# Substitutions in a minibinder against a bacterial ABC transporter domain-containing protein

The target is a bacterial ABC transporter domain-containing protein.

Target sequence: MALNTKRRGNEPLFNMTVKENIMLDDEFTQEEFMKAVKKAKVDKFIGLLDEGYDTVVGERGSKLSDGQRQRVAIARALIRKPKILILDEATSGVDSQTEEEIFDELKEYEMTLIIISHRLSTIRKADKVILLKDGEIRGEGAHEELLKNSPIYREIIESQLVV

Starting binder sequence: MSNYYVTVEVDGDGDFRVFADDDGIIIRRYPPDEEDSERARSIAKALKVVAKDLNLDFKFSPEYFDIRIRLR

Predicted complex (target, then binder):
Amino acid sequence: MALNTKRRGNEPLFNMTVKENIMLDDEFTQEEFMKAVKKAKVDKFIGLLDEGYDTVVGERGSKLSDGQRQRVAIARALIRKPKILILDEATSGVDSQTEEEIFDELKEYEMTLIIISHRLSTIRKADKVILLKDGEIRGEGAHEELLKNSPIYREIIESQLVV
Amino acid sequence: MSNYYVTVEVDGDGDFRVFADDDGIIIRRYPPDEEDSERARSIAKALKVVAKDLNLDFKFSPEYFDIRIRLR
């Protein structure tokens, strides 16, 4: 079995262009590049940048919003066809609609996706939810199972529906 | 996608970064010089479940606050 090295979407951006941050030291075809940026929804904001994919993003991507940085980092990971992708959405800055669209695209990849999230739209789609409270696992199972069997989970979900 | 996990957590201090090397995936607390984080420990427990489900090697190093998951 060949070891497949993975990159995560939370890695800091370098003071380089958007394209360079996605490709780094590797070479990819235009088709591979465009597939990754479309799936990560970088294409949805790239037209707002004066130089598009050639825009230099500044130290740690300082010229991009938190959500734009996260999407560039997701594209960086996706272009490499990872076996495991870990996303921490508690700090991502990506709006819920864009997040849902990204995750729908990711379902077509042959990989394990691990998301740290509080958003109902993300939680509902998971094969397994792991509920953490007070530093402890309080439940695990699919969304529907936890709704039926976990009062703590129902309380958390109901608080999100008010918002 | 073969597996899709979501961790739902109570908010905590701190953050983490994901790295990859030849041995697999490393999840490390960020910033690395900050003191221990309840959030990082909570996430480590959830990732241990995922590693067990996927039959992957899991290693948590509390001195350096990093988590290793090895691909097989």

All structures here are computer models, and every effect on binding is predicted from them rather than measured.

## 1. Tyr4 to Met, Tyr5 to Ser, Val18 to Ile

In the binder's first strand, Tyr4 lies against target Leu113, Ile115, Lys125 and Ala126, and Tyr5 against Thr112, Ile114 and Lys128. Val18, in the second strand, grazes target Arg8. The variant is expected to reduce affinity, so the starting design remains the template. It yields no reliable pose. Removing both aromatic rings may cost packing, though no single substitution is isolated.

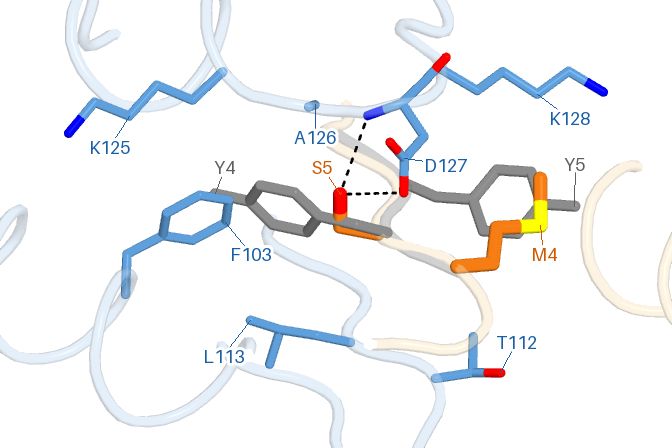
Tyr4 to Met and Tyr5 to Ser, with old side chains gray, new ones orange and target residues, including Thr112, Leu113 and Lys128, blue. In every panel, a dashed line is a polar contact in that particular model; the text counts only contacts that most of the models share.

## 2. Asp22 to Glu

Binder Asp22 sits in a loop without a consistent target contact. Predicted binding is essentially unchanged, and the template stays. The variant cannot be placed with confidence, but keeping the charge at an unengaged position plausibly matters little.

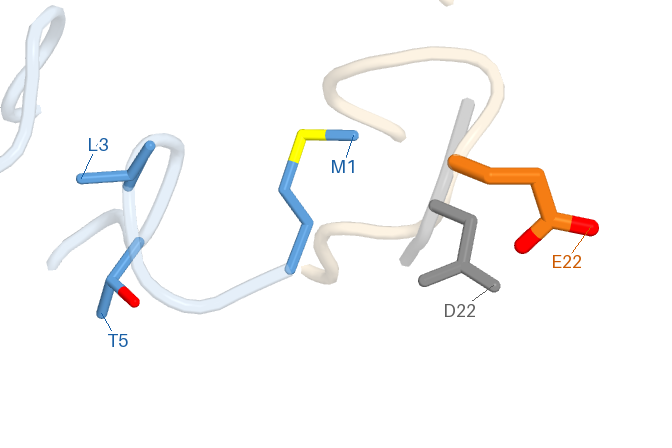
Asp22 to Glu, with target Met1, Leu3 and Thr5.

## 3. Glu9 to Gln, Ala46 to Trp, Leu71 to Ile

The backbone of binder Glu9, in the first strand, hydrogen-bonds to target His118. Helix residue Ala46 rests on target Ile130 and Leu132, and loop residue Leu71 on target Ile84. The combination is predicted to diminish binding and is dropped. Its pose is uncertain, though tryptophan may be too bulky for the space alanine occupies.

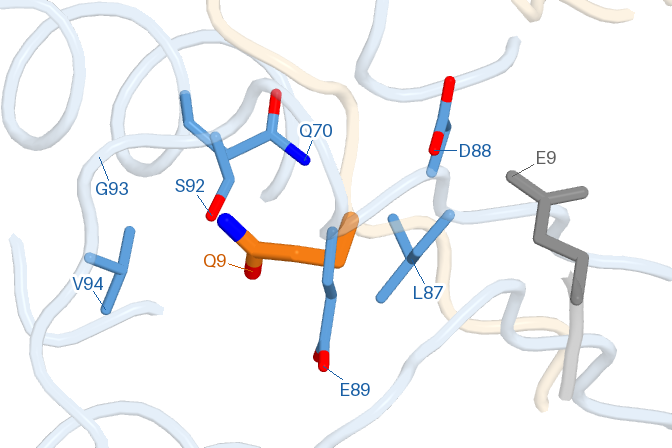
Glu9 to Gln, overlaid on the earlier design's pose, with target Leu87, Asp88 and Glu89.

## 4. Glu9 to Arg

This substitution reverses the charge of the binder residue whose backbone bonds to target His118. It is expected to reduce affinity, and Glu9 stays. No dependable pose emerges, and the original backbone contact does not explain why the side chain matters.

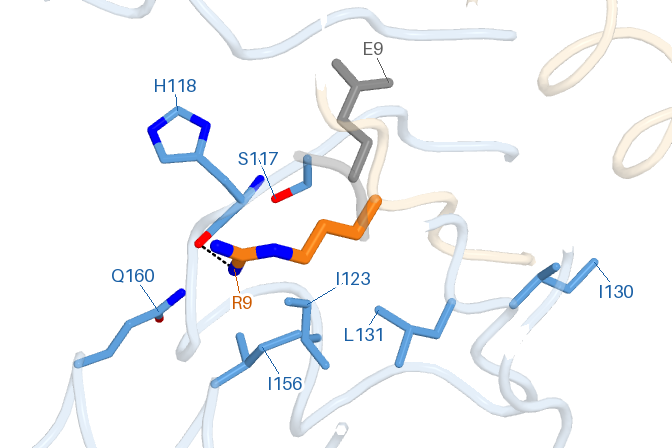
Glu9 to Arg, with target Ser117, His118 and Ile123.

## 5. Asn3 to His, Glu9 to Leu, Phe19 to Met

In the binder's first strand, Asn3 touches target Thr112 and pairs with the Leu113 backbone, while Glu9 bonds to target His118. Second-strand Phe19 brushes target Lys6. The variant is predicted to diminish binding and is set aside, its placement unresolved. Each replacement of Glu9 so far accompanies a loss, although the other substitutions could contribute here.

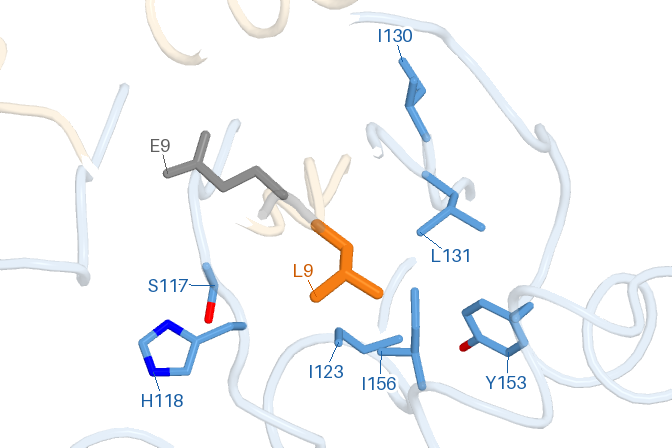
Glu9 to Leu, with target Ser117, His118 and Ile156.

## 6. Tyr4 to Lys, Arg17 to His, Leu71 to Ile

Binder Tyr4 covers the patch around target Leu113 and Ile115, second-strand Arg17 skims target Asn10 and Pro12, and Leu71 meets target Ile84. Expected affinity stays about level, so the template is retained. There is no trustworthy pose, but the result suggests that position 4 may not need a ring.

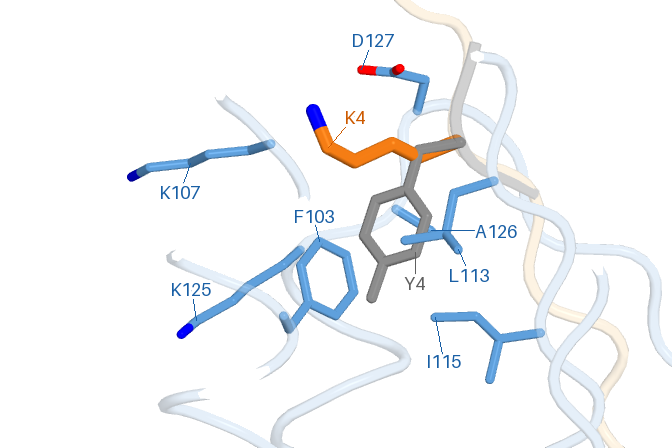
Tyr4 to Lys, with target Lys107, Leu113 and Ile115.

## 7. Tyr4 to Trp, Thr7 to Ile, Phe16 to Ala

Binder Tyr4 occupies the target's Leu113 patch. Farther along the strand, Thr7 pairs with the backbone of target Ile115 and Ser117 and touches Ile116 and Leu132. Second-strand Phe16 only grazes target Asn10. This variant is expected to enhance affinity greatly and becomes the template.

Trp4 reaches target Phe103 and Lys107 while leaving Ile115, and Ile7 adds target Ile114. Both keep their backbone bonds. Ala16 has no lasting contact, binder Phe19 gains target Asn10, and binder Ile27 loses target Ile86. Isoleucine probably suits its hydrophobic surroundings better than threonine's hydroxyl does, but the gain belongs to the substitutions as a set.

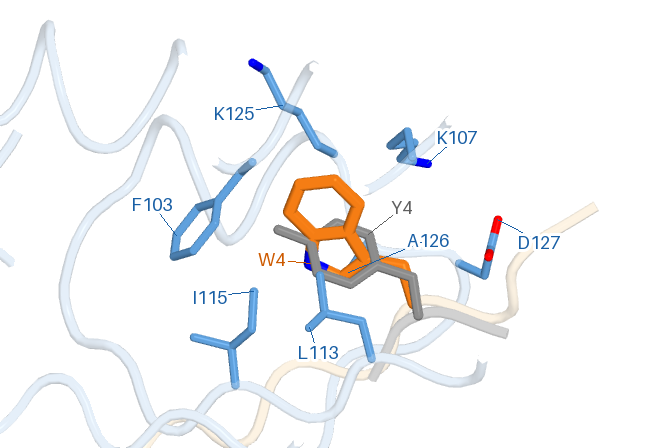
Tyr4 to Trp, with target Phe103, Lys107 and Leu113.

## 8. Met1 to Gln

The binder's terminal Met1 lightly contacts target Glu110. Glutamine is predicted to boost binding and is carried forward. Gln1 brushes target Lys107, Tyr109, Glu110 and Met111, while binder Leu71 loses target Ile84. A polar amide may suit this partly charged edge, but such faint contacts do not really explain the gain.

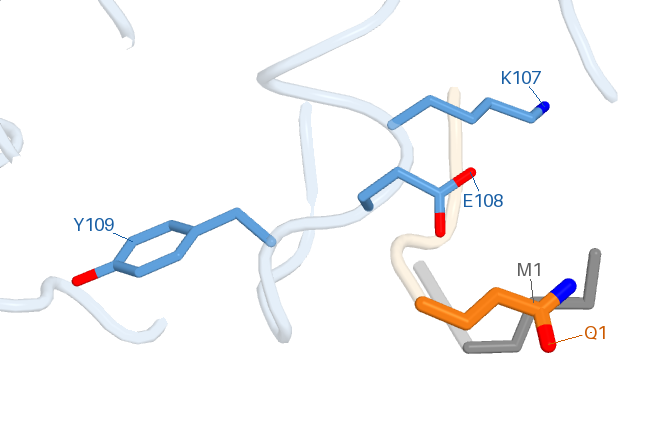
Met1 to Gln, with target Lys107, Glu108 and Tyr109.

## 9. Asp22 to Leu, Leu54 to Ile, Leu56 to Met

In the current template, Asp22 forms a salt bridge with target Arg8. Helix residue Leu54 rests on target Thr112, and loop residue Leu56 just reaches target Ile84. The substitutions are expected to reduce affinity and are not kept. Ile54 and Met56 both settle against target Ile84, but Leu22 finds no stable partner. The lost salt bridge may outweigh the added packing.

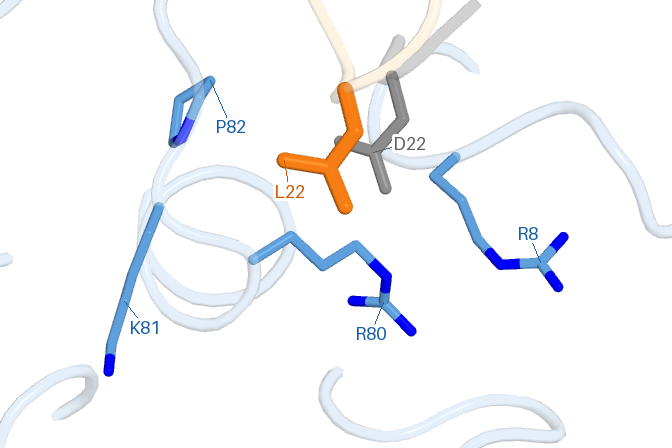
Asp22 to Leu, with target Arg8, Arg80, Lys81 and Pro82.

## 10. Gly14 to Ser, Ile26 to Val, Arg70 to Phe

Binder loop residue Gly14 skims target Glu89, third-strand Ile26 skims target Asn10, and fifth-strand Arg70 has no regular partner. Predicted binding hardly moves, leaving the template in place. None of the new residues engages the target consistently, which may explain the result despite contacts gained elsewhere, such as binder Val18 with target Asp88.

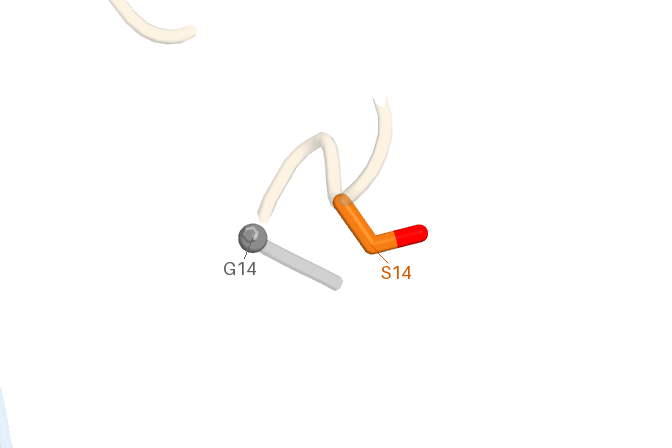
Gly14 to Ser, with the old binder overlaid on the new pose and no target residue near enough to draw.

## 11. Ala20 to Glu, Arg39 to Pro, Ala46 to Trp

Binder Ala20, in the second strand, touches target Pro82. In the helix, Arg39 forms a salt bridge with target Asp88, and Ala46 faces target Ile130 and Leu132. The variant is predicted to diminish binding sharply and is discarded. Without a credible pose, the causes are conjecture: proline removes the bridging charge and may distort the helix, while tryptophan may crowd the interface.

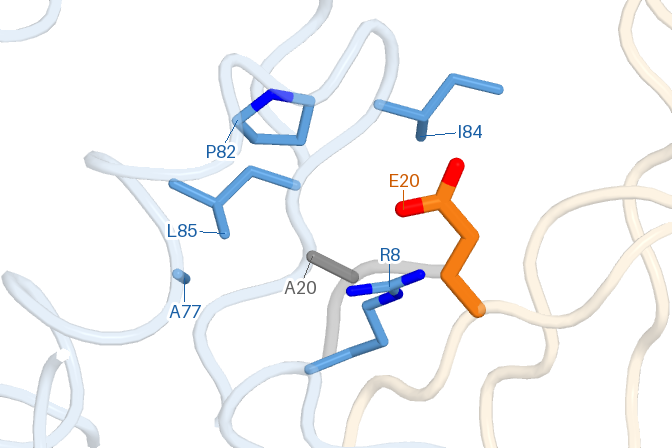
Ala20 to Glu, overlaid on the earlier design's pose, with target Arg8, Pro82 and Ile84.

## 12. Trp4 to Glu, Ile7 to Met, Ala46 to Tyr

Binder Trp4 spans a patch including target Phe103, Lys107, Leu113 and Ile115. Ile7 contacts target Ile114, Ile116 and Leu132, and Ala46 contacts target Ile130 and Leu132. These substitutions are expected to reduce affinity greatly, and the template holds. The pose is again unresolved. Every variant with a large aromatic at position 46 fares worse, which suggests crowding, though that change is never tested alone.

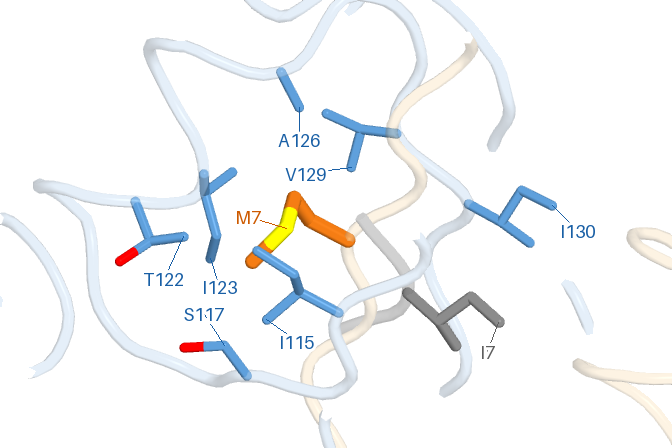
Ile7 to Met, with target Ile115, Ser117 and Ile130.

## 13. Trp4 to Glu, Ile26 to Leu, Ile27 to Glu

Binder Trp4 lies across the target's Leu113 patch and reaches Lys107. In the third strand, Ile26 grazes target Asn10 and Ile27 has no persistent contact. The variant is predicted to boost binding and becomes the template.

Glu4 gives up target Phe103 and Lys125 but forms a salt bridge with Lys107, retaining its other packing and its backbone bonds. Leu26 nestles against target Ile84 and Ile86, while Glu27 brushes target Asn10. Binder Glu9 gains a backbone bond to target Ser117 but approaches the like-charged Asp88. Charge pairing and the new hydrophobic contacts may both help. Since Glu4 is tolerated here, the previous loss more likely involves Met7 or Tyr46.

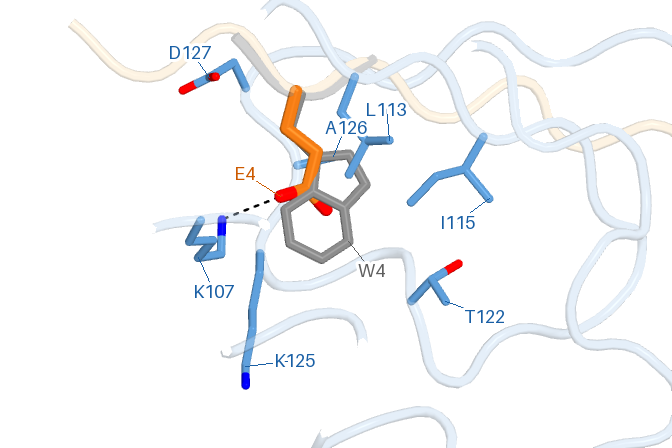
Trp4 to Glu, with target Lys107, Leu113 and Ile115.

## 14. Glu4 to Met, Ile7 to Val, Val8 to Ile

Along the binder's first strand, Glu4 pairs with target Lys107, Ile7 contacts target Ile114, Ile116, Ile130 and Leu132, and Val8 meets target Ile123 and Leu131. Affinity is expected to remain similar, so none of the substitutions is adopted. Met4 trades the salt bridge for packing, Val7 loses target Ile114, and Ile8 adds target Val129 and Leu161. Binder Asp11 also gains a salt bridge with target Lys133. These gains and losses may cancel.

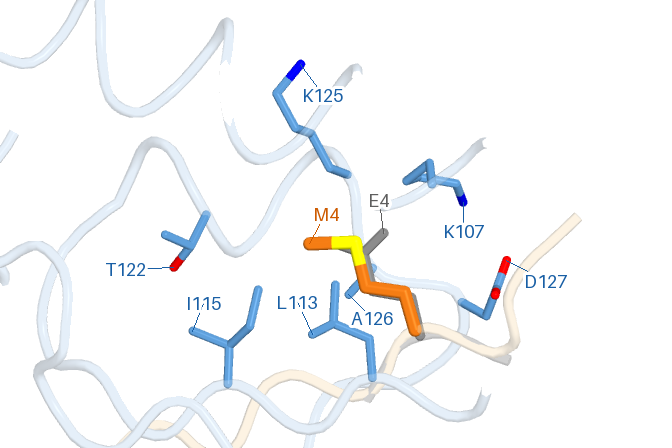
Glu4 to Met, with target Lys107, Leu113 and Lys125.

## 15. Phe19 to Glu, Ala20 to Ser, Tyr64 to Thr

Binder Phe19 now lies against target Asn10 and Ile86 and pairs with the Ile86 backbone. Ala20 touches target Pro82, and loop residue Tyr64 has no sustained contact. The combination is expected to enhance affinity and is taken as the template.

Glu19 keeps the backbone bond and target Asn10 but loses packing against Ile86. Ser20 stays on target Pro82, and Thr64 remains unengaged. Elsewhere, binder Tyr5 gains target Thr112 and Ile114, Ile7 loses target Ile130, and binder Asp15 replaces Glu9 as the like charge near target Asp88. These mixed shifts offer no clear explanation.

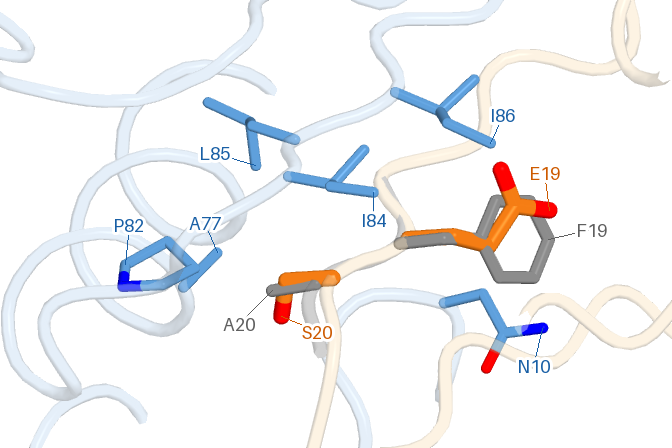
Phe19 to Glu and Ala20 to Ser, with target Asn10, Pro82 and Ile86.

## 16. Val8 to Tyr, Arg68 to His, Leu71 to Val

Binder Val8 sits against target Ile123 and Leu131, fifth-strand Arg68 has no stable contact, and Leu71 touches target Lys83 and Ile84. Predicted binding is about the same, and the template stands. Tyr8 extends to target His118, Leu120 and Ile157, while His68 and Val71 behave like their predecessors. The larger footprint may be offset by losses elsewhere, including binder Val6 against target Ile123.

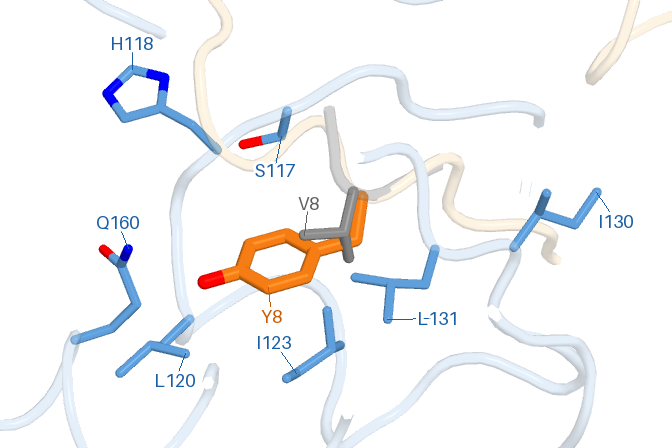
Val8 to Tyr, with target His118, Leu120, Ile123 and Leu131.

## The final design and what the predictions favor

The best design is variant 15, which is expected to enhance affinity greatly over the start. It carries Met1 to Gln, Tyr4 to Glu, Thr7 to Ile, Phe16 to Ala, Phe19 to Glu, Ala20 to Ser, Ile26 to Leu, Ile27 to Glu and Tyr64 to Thr.

Final binder sequence: QSNEYVIVEVDGDGDARVESDDDGILERRYPPDEEDSERARSIAKALKVVAKDLNLDFKFSPETFDIRIRLR

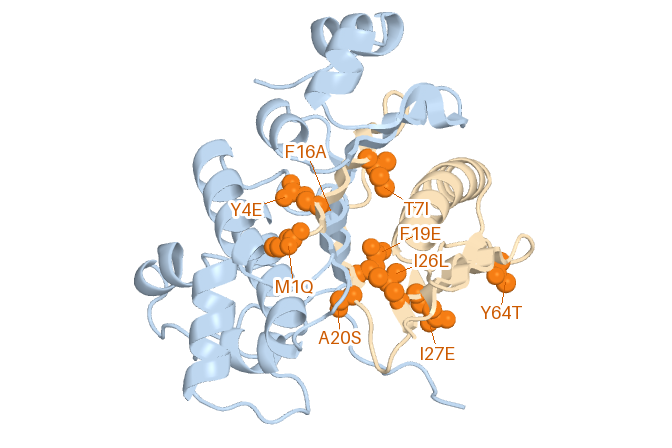
The final complex, with the target pale blue, the binder pale orange and side chains that differ from the start as orange spheres.

The predictions favor an interface built on backbone pairing. The binder's first strand bonds to target Leu113 through Ser117 and Asp127 through Leu132, and its second strand to target Ile86 and Asp88. Hydrophobic side chains at binder positions 5 to 8 match this isoleucine-rich surface, with Ile7 part of the largest gain. Position 4 accepts varied side chains long enough to cover target Leu113, including a glutamate that can pair with Lys107. Position 8 appears to have room for larger residues, without evident benefit.

Around this core, the models favor leucine at binder position 26 against target Ile84 and Ile86, and glutamine over methionine at position 1. The favored helix presents a small Ala46 among nonpolar Leu47, Val49 and Val50, while its Arg39, Lys45 and Asp53 form salt bridges with target Asp88, Glu136 and Lys128, respectively.

The predictions disfavor arginine at binder position 9. Less certainly, because these come only in combination, they argue against other replacements of Glu9, serine at position 5, leucine at 22, proline at 39 and bulky aromatics at 46.